User: A tryptophan sits on a helix in the binding site of this target, a Bet v I/Major latex protein domain-containing protein from Fagales. What suits the surface around it?

The target sequence is: MRSMKGEVVLNIPAEKAWEMYRDNEVISKINPEMLAQAEYIQGDGSPESLRLFKLGPAISNYVKESTEKIEKVEMGQSVTYRVIGGDLRRMYDPYRVTFSFIPVEGKENEMCLAEWKAEFEPLTPETPPPLKARDAALGFLKWFEKFELTC

The starting minibinder, 92 residues long, is: RRRRRSFFDDDDDSSSDFLDILFELHDADDPEEFKEIFDEAMEELEEEDEDDFDFFIGLLRAFLSALISVLKREVVEEYEDKLDEMYRRRNR

In silico complex, binder last:
Amino acid sequence: MRSMKGEVVLNIPAEKAWEMYRDNEVISKINPEMLAQAEYIQGDGSPESLRLFKLGPAISNYVKESTEKIEKVEMGQSVTYRVIGGDLRRMYDPYRVTFSFIPVEGKENEMCLAEWKAEFEPLTPETPPPLKARDAALGFLKWFEKFELTC
Amino acid sequence: RRRRRSFFDDDDDSSSDFLDILFELHDADDPEEFKEIFDEAMEELEEEDEDDFDFFIGLLRAFLSALISVLKREVVEEYEDKLDEMYRRRNR
């Protein structure tokens, strides 16, 4: 079992980043060129739920869609899922990701650290570590800070 | 911070350097700064192999189109044309 991690600082509170990540309507509007659609095809986001992402044109040469089985939720803090379908499943098995939104001490109302951690096993020796998946995920998360959550 | 992420990234991954450039594009406050960073990104993109080129040019397009609210449409269209030209040179 191999692992990889990455992080990005977001100029929004951790609570806001969490809400944006968990809301299928919001996450699909942040940057549709990267992520076009999100829905639960089973469940409501609790453990055992299945979340389907359809990626946008910017990423679809690499990954067109991904089906995630949610394994663990720490409300307001982190979610762990395993990819069970889509293009990444044909490259790695397992492929398990934990996203965490960590308040920055002293600036809890202004910023957070968004962390991506993956545990993975490539299906072939020629399959590289998931650097493109990391860069796509972190690049997308950066856009959270420019999206307005308005009524 | 970029330096903290570099400590966690292994060494020979050109994607890490490219991600730093994308963050700089995202954070650029004015069109002149944006153009300088984007021109540097295009220079680095020329050095990538075919698979990585296709991935990174896609990310550049996504960041460019999402910045329409910050940049004039004319600037966005100018850079979209430059990316299309780079793509054509690579493929023909």

Advisor: That tryptophan is the target's Trp143, and the binder meets it and its neighbours with helices 2 and 4. All structures and binding effects here are computed predictions, not laboratory measurements.

User: What do the binder substitutions H26Q and D51E do?

Advisor: Binder His26 rests against target Lys142, Trp143, Glu145 and Lys146, hydrogen bonding with both lysines, while binder Asp51 grazes target Lys132. The mutant is predicted to bind worse than the start. Glutamine keeps only the packing against Trp143 and Lys146, and position 51 behaves as before, so the lost histidine contacts are the likelier cause.

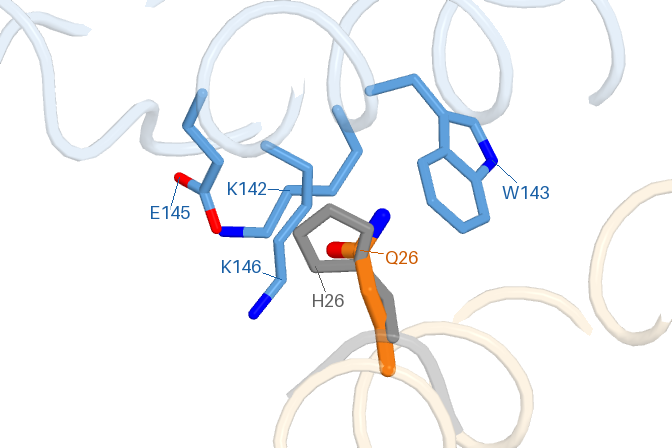
H26Q beside target Lys142, Trp143, Glu145 and Lys146, with the old side chain gray, the new one orange and target residues blue. Each close-up shows one of several predicted models, with close polar atoms joined by dashes; the text counts only contacts that most of the models share.

User: What about D27E with F55E?

Advisor: Binder Asp27 forms a salt bridge with target Lys142, near the like-charged Glu145, and binder Phe55 lies against target Tyr62, Lys132 and Ala136. The predicted loss is large, with no reliable placement of the binder. Putting a charge where a hydrophobic ring sat may be responsible.

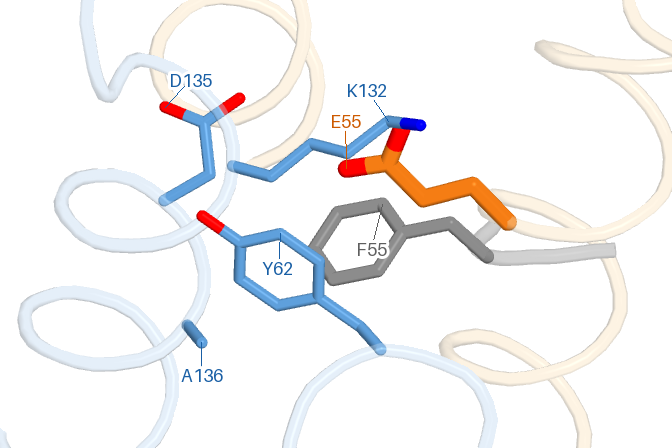
F55E laid onto the earlier pose, with target Tyr62, Lys132, Asp135 and Ala136.

User: And D27E with D52V and F63L?

Advisor: Like Asp27, binder Asp52 forms a salt bridge, in its case with target Lys132. Binder Phe63 spans target Met34, Gly139 and Trp143. This mutant underperforms in silico. Glu27 preserves its bridge, but Val52 loses contact, Leu63 reaches only Trp143, and Phe55 leaves target Ala136. Binder Asp51 takes over the Lys132 bridge, so thinner packing may matter more than charge.

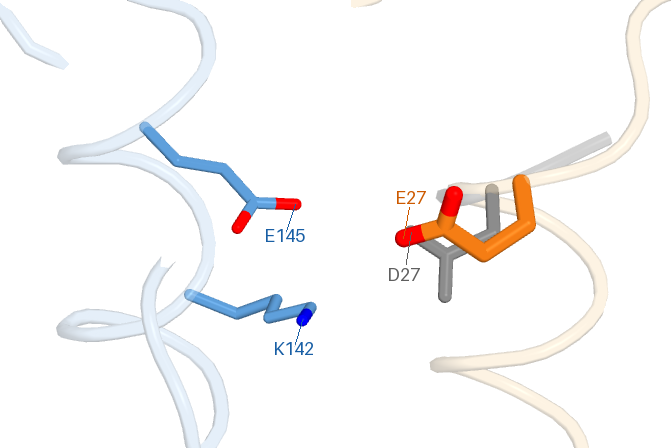
D27E beside target Lys142 and Glu145.

User: How do R5K and F63Q fare?

Advisor: Binder Arg5 has no stable partner on the target, whereas Phe63 covers the patch just described. The pair is predicted to impair binding. Gln63 retains only target Trp143, and new contacts from binder His26 to target Glu145 and binder Ser65 to target Glu33 apparently fail to compensate.

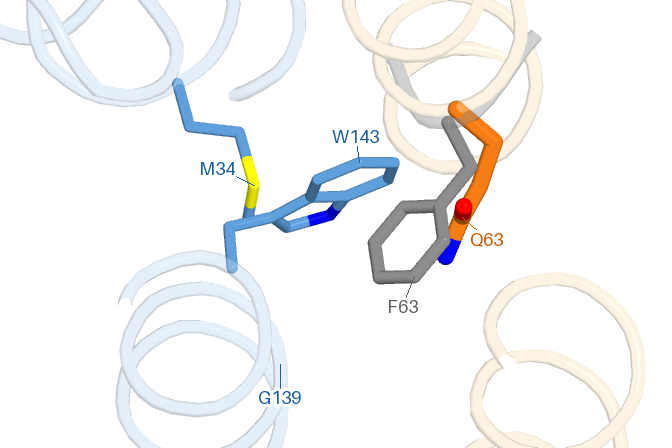
F63Q with target Met34, Gly139 and Trp143.

User: What happens with R1N, D13N and F55L?

Advisor: Binder Arg1 makes no lasting contact, Asp13 brushes target Arg134, and Phe55 occupies its site by target Tyr62. The result is a predicted loss. The binder shifts, and Leu55 touches target Ile59, Tyr62 and Lys132 but not Ala136. Leucine may fill this space less well than a flat ring.

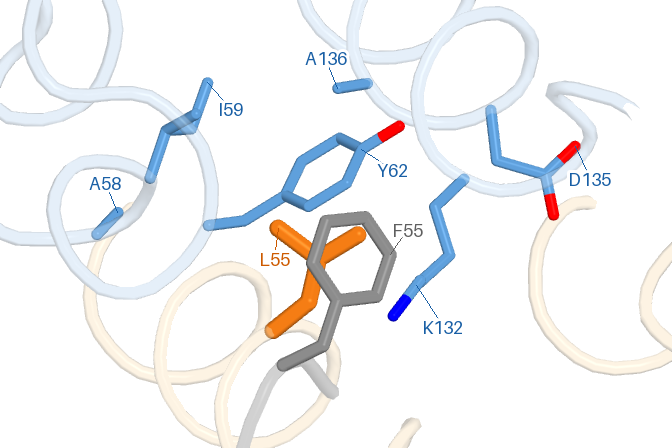
F55L among target Ile59, Tyr62, Lys132 and Ala136.

User: And S16E, D51Q and D52K?

Advisor: Binder Ser16 skims target Arg134 and Asp135, while binder Asp51 grazes target Lys132 and Asp52 pairs with it. This mutant is predicted to bind much worse. Neither Glu16 nor Lys52 holds a contact, and Gln51 stays marginal. Removing both acids near Lys132 and adding a positive charge probably hurts, since no substitute bridge forms.

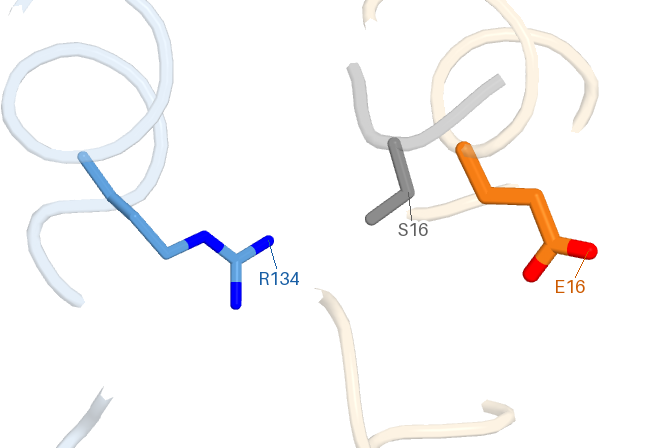
S16E near target Arg134.

User: What about F8R, L19M and S65K?

Advisor: Binder Phe8 has no consistent contact, Leu19 leans on target Asp135 and Leu138, and binder Ser65 just reaches target Glu33. The mutant outperforms the start in silico and becomes the current lead, carrying all three substitutions forward. Lys65 forms a salt bridge with Glu33, while Met19 keeps only Asp135. Binder Ser16 gains a backbone hydrogen bond to Asp135, and binder Phe23 meets target Gly139. The charge pair is a plausible contributor, but no substitution is isolated.

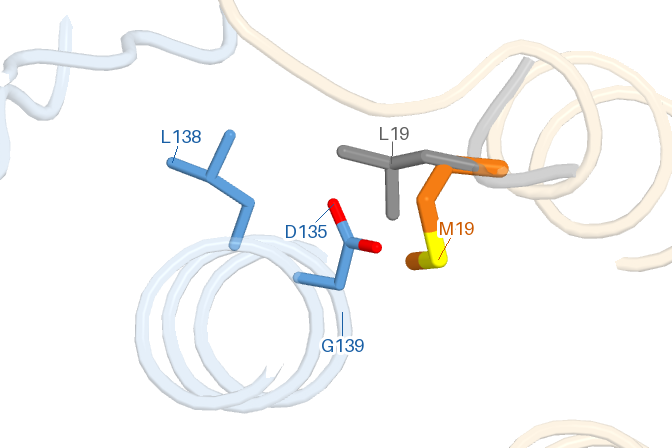
L19M with target Asp135, Leu138 and Gly139.

User: What do F63H and A66G do to that design?

Advisor: Binder Phe63 now touches target Gly139 and Trp143, and binder Ala66 also meets the tryptophan. The pair is predicted to improve binding, and both join the current lead. His63 stays against Trp143, Gly66 only brushes it and target Asn31, and binder Ala62 gains a backbone hydrogen bond to Asn31. Ser16's hydrogen bonds and Phe23's Gly139 contact disappear. Glycine may let the helix approach Asn31 while histidine, unlike leucine or glutamine, preserves a ring, but their effects cannot be separated.

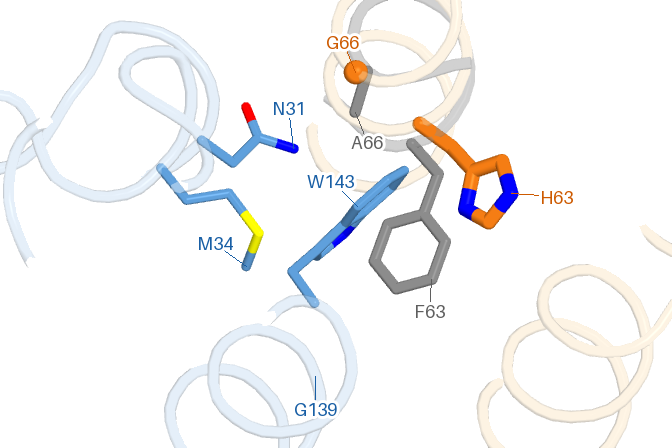
F63H and A66G with target Asn31, Met34, Gly139 and Trp143.

User: How about M19N, F55Y and A62W?

Advisor: Binder Met19 touches target Asp135, as does binder Phe55 alongside its original partners. Binder Ala62 contacts target Asn31 and Met34. A large predicted loss follows, and the binder finds no dependable position. Tryptophan may be too bulky for alanine's space, though either other substitution could contribute.

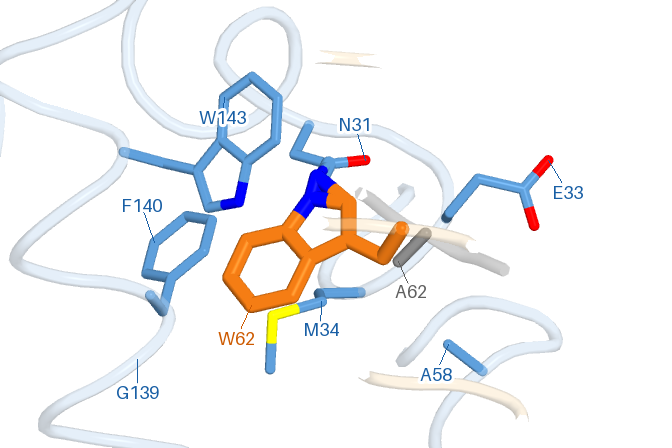
A62W among target Asn31, Met34, Phe140 and Trp143.

User: And S6L with F23A?

Advisor: Binder Ser6 lacks a regular partner, while Phe23 nestles against target Val8, Leu138 and Lys142. The mutant is predicted to bind far worse than the current lead. Alanine scarcely reaches that patch, the binder moves, and Phe55 loses target Asp135 and Ala136. Binder Met19 picks up target Leu138 and Gly139, and binder Asp27 regains its salt bridge, but neither seems to replace the ring.

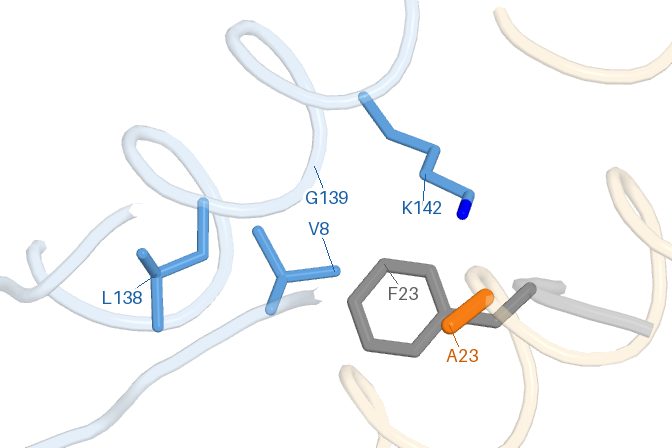
F23A with target Val8, Leu138, Gly139 and Lys142.

User: What do D12S and K65M change?

Advisor: Binder Asp12 grazes target Arg134, and in the current lead Lys65 rests on target Glu33 without a salt bridge. Predicted binding is about the same, so neither is kept. Ser12 loses the faint contact and Met65 still lies against Glu33, suggesting that a long neutral side chain suffices here.

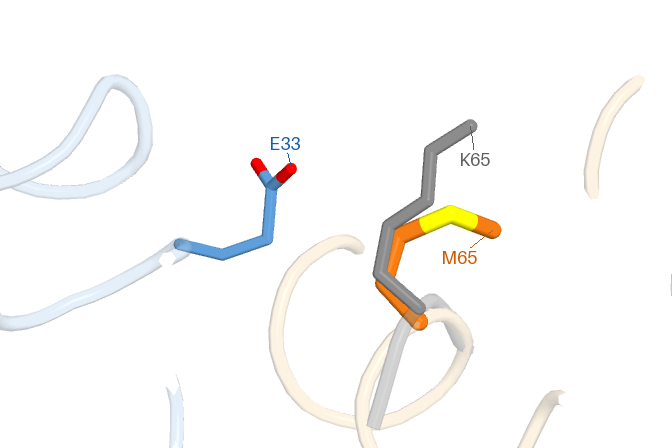
K65M beside target Glu33.

User: And S6L with F7Y?

Advisor: Binder Ser6 and Phe7, in helix 1, make no sustained target contact. The mutant roughly matches the current lead in silico and is not adopted. The replacements do not engage the target either, which probably explains the result.

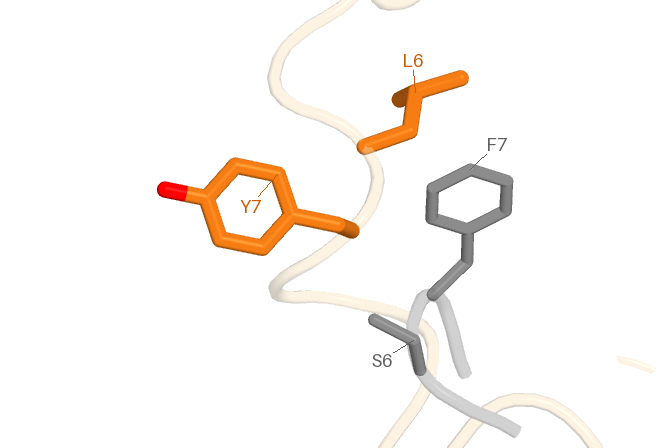
S6L and F7Y, with the old binder laid onto the new pose and no target residue near enough to draw.

User: What about D12S with F23H?

Advisor: Binder Asp12 skims target Arg134, and binder Phe23 covers target Val8, Leu138 and Lys142. These substitutions are predicted to impair binding. His23 makes only glancing contacts with that patch and target Gly139. Since D12S appears tolerated alongside K65M, the smaller, more polar ring is the likelier cause.

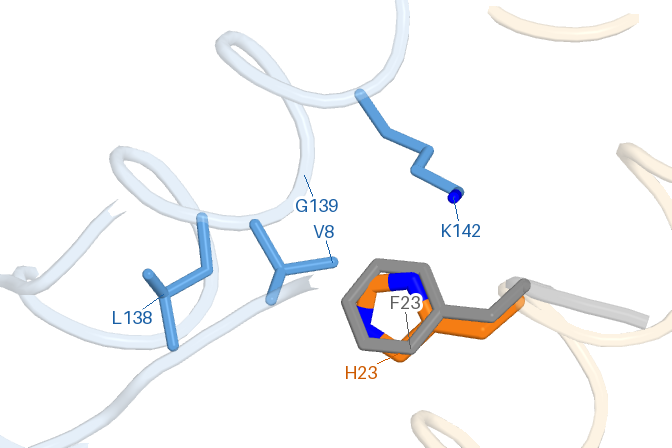
F23H with target Val8, Leu138, Gly139 and Lys142.

User: How do S16K, F55D and G66I fare?

Advisor: Binder Ser16 lightly touches target Asp135, binder Phe55 fills its usual site, and Gly66 sits by target Asn31 and Trp143. The mutant underperforms severely in silico, with no trustworthy pose to inspect. Possibly the new aspartate repels Asp135, or isoleucine crowds Trp143.

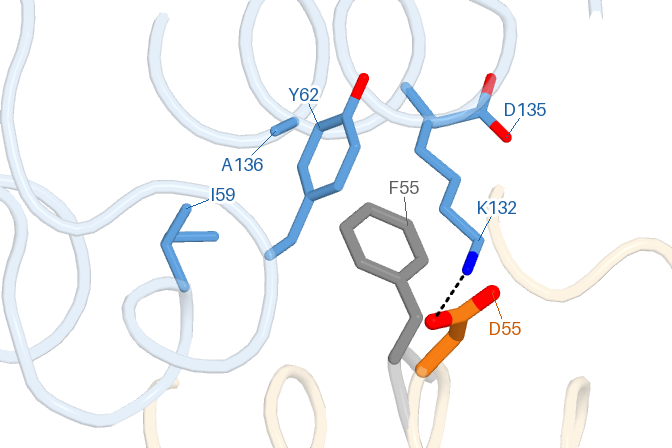
F55D among target Tyr62, Lys132, Asp135 and Ala136.

User: And F55W, A62M and L67F?

Advisor: Binder Phe55 contacts target Tyr62, Lys132, Asp135 and Ala136; binder Ala62 meets target Asn31 and Met34; binder Leu67 touches target Trp143. The predicted loss is large. Trp55 and binder His63 gain hydrogen bonds, Met62 extends to target Ala58 and Ile59, and Phe67 keeps Trp143. Those contacts do not explain the loss, but the binder shifts and loses its Asn31 bond, perhaps displaced by the added bulk.

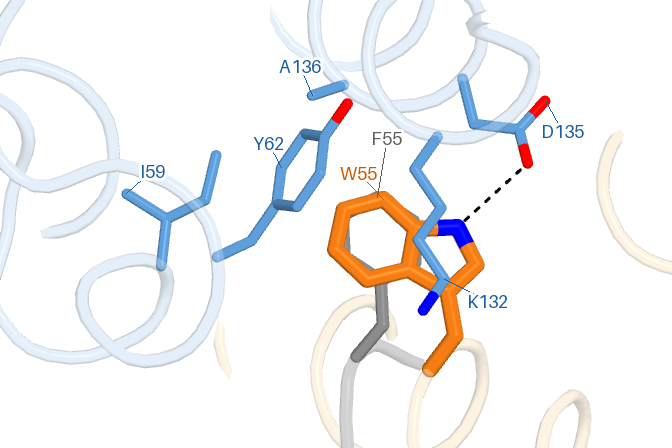
F55W among target Ile59, Tyr62, Lys132, Asp135 and Ala136.

User: What about F55Y with L67I?

Advisor: Binder Phe55 and Leu67 begin with those same contacts. This mutant is predicted to bind much worse. Tyr55 hydrogen bonds to the backbone of target Lys132 and Ala136 but leaves target Tyr62, while Ile67 still meets Trp143. The hydroxyl may draw the ring out of position, although isoleucine's branching could also strain the helix.

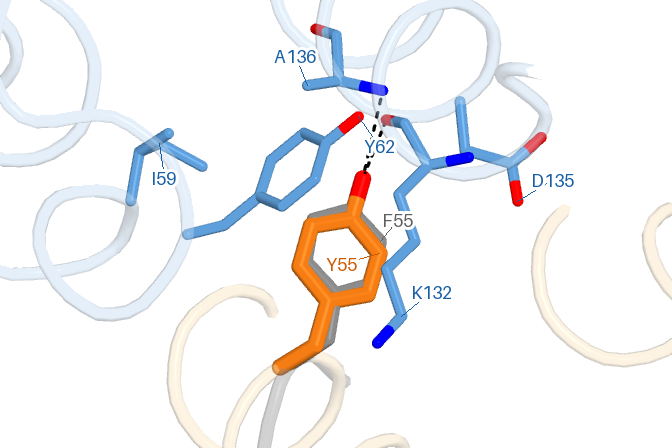
F55Y among target Tyr62, Lys132, Asp135 and Ala136.

User: Which design is best overall?

Advisor: The one carrying F8R, L19M, F63H, S65K and A66G. It has a confidently modelled interface and is predicted to bind far better than the start.

Its sequence is: RRRRRSFRDDDDDSSSDFMDILFELHDADDPEEFKEIFDEAMEELEEEDEDDFDFFIGLLRAHLKGLISVLKREVVEEYEDKLDEMYRRRNR

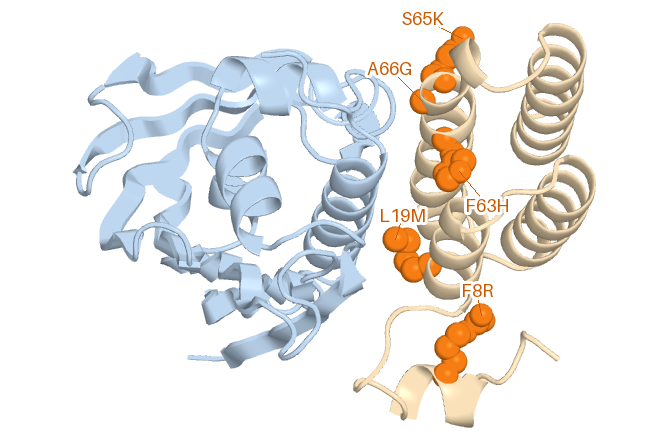
The final complex, with the target pale blue, the binder pale orange and side chains that differ from the start as orange spheres.

User: What does this target want from a binder?

Advisor: The predictions favor phenylalanine at binder position 23, against target Val8, Leu138 and Lys142, and at position 55, against target Tyr62, Lys132, Asp135 and Ala136. Around target Trp143 they favor binder His26, Leu67, and His63 paired with Gly66. They also favor a small residue at 62 near target Asn31, an acid at 52 facing target Lys132, and lysine or methionine at 65 against target Glu33.

Because the substitutions come in groups, the warnings are inferences: avoid replacing Phe55, even with another aromatic, shrinking Phe23, removing the acids at 51 and 52 together, or adding bulk at 62 and 66. Extra contacts alone do not ensure a predicted gain.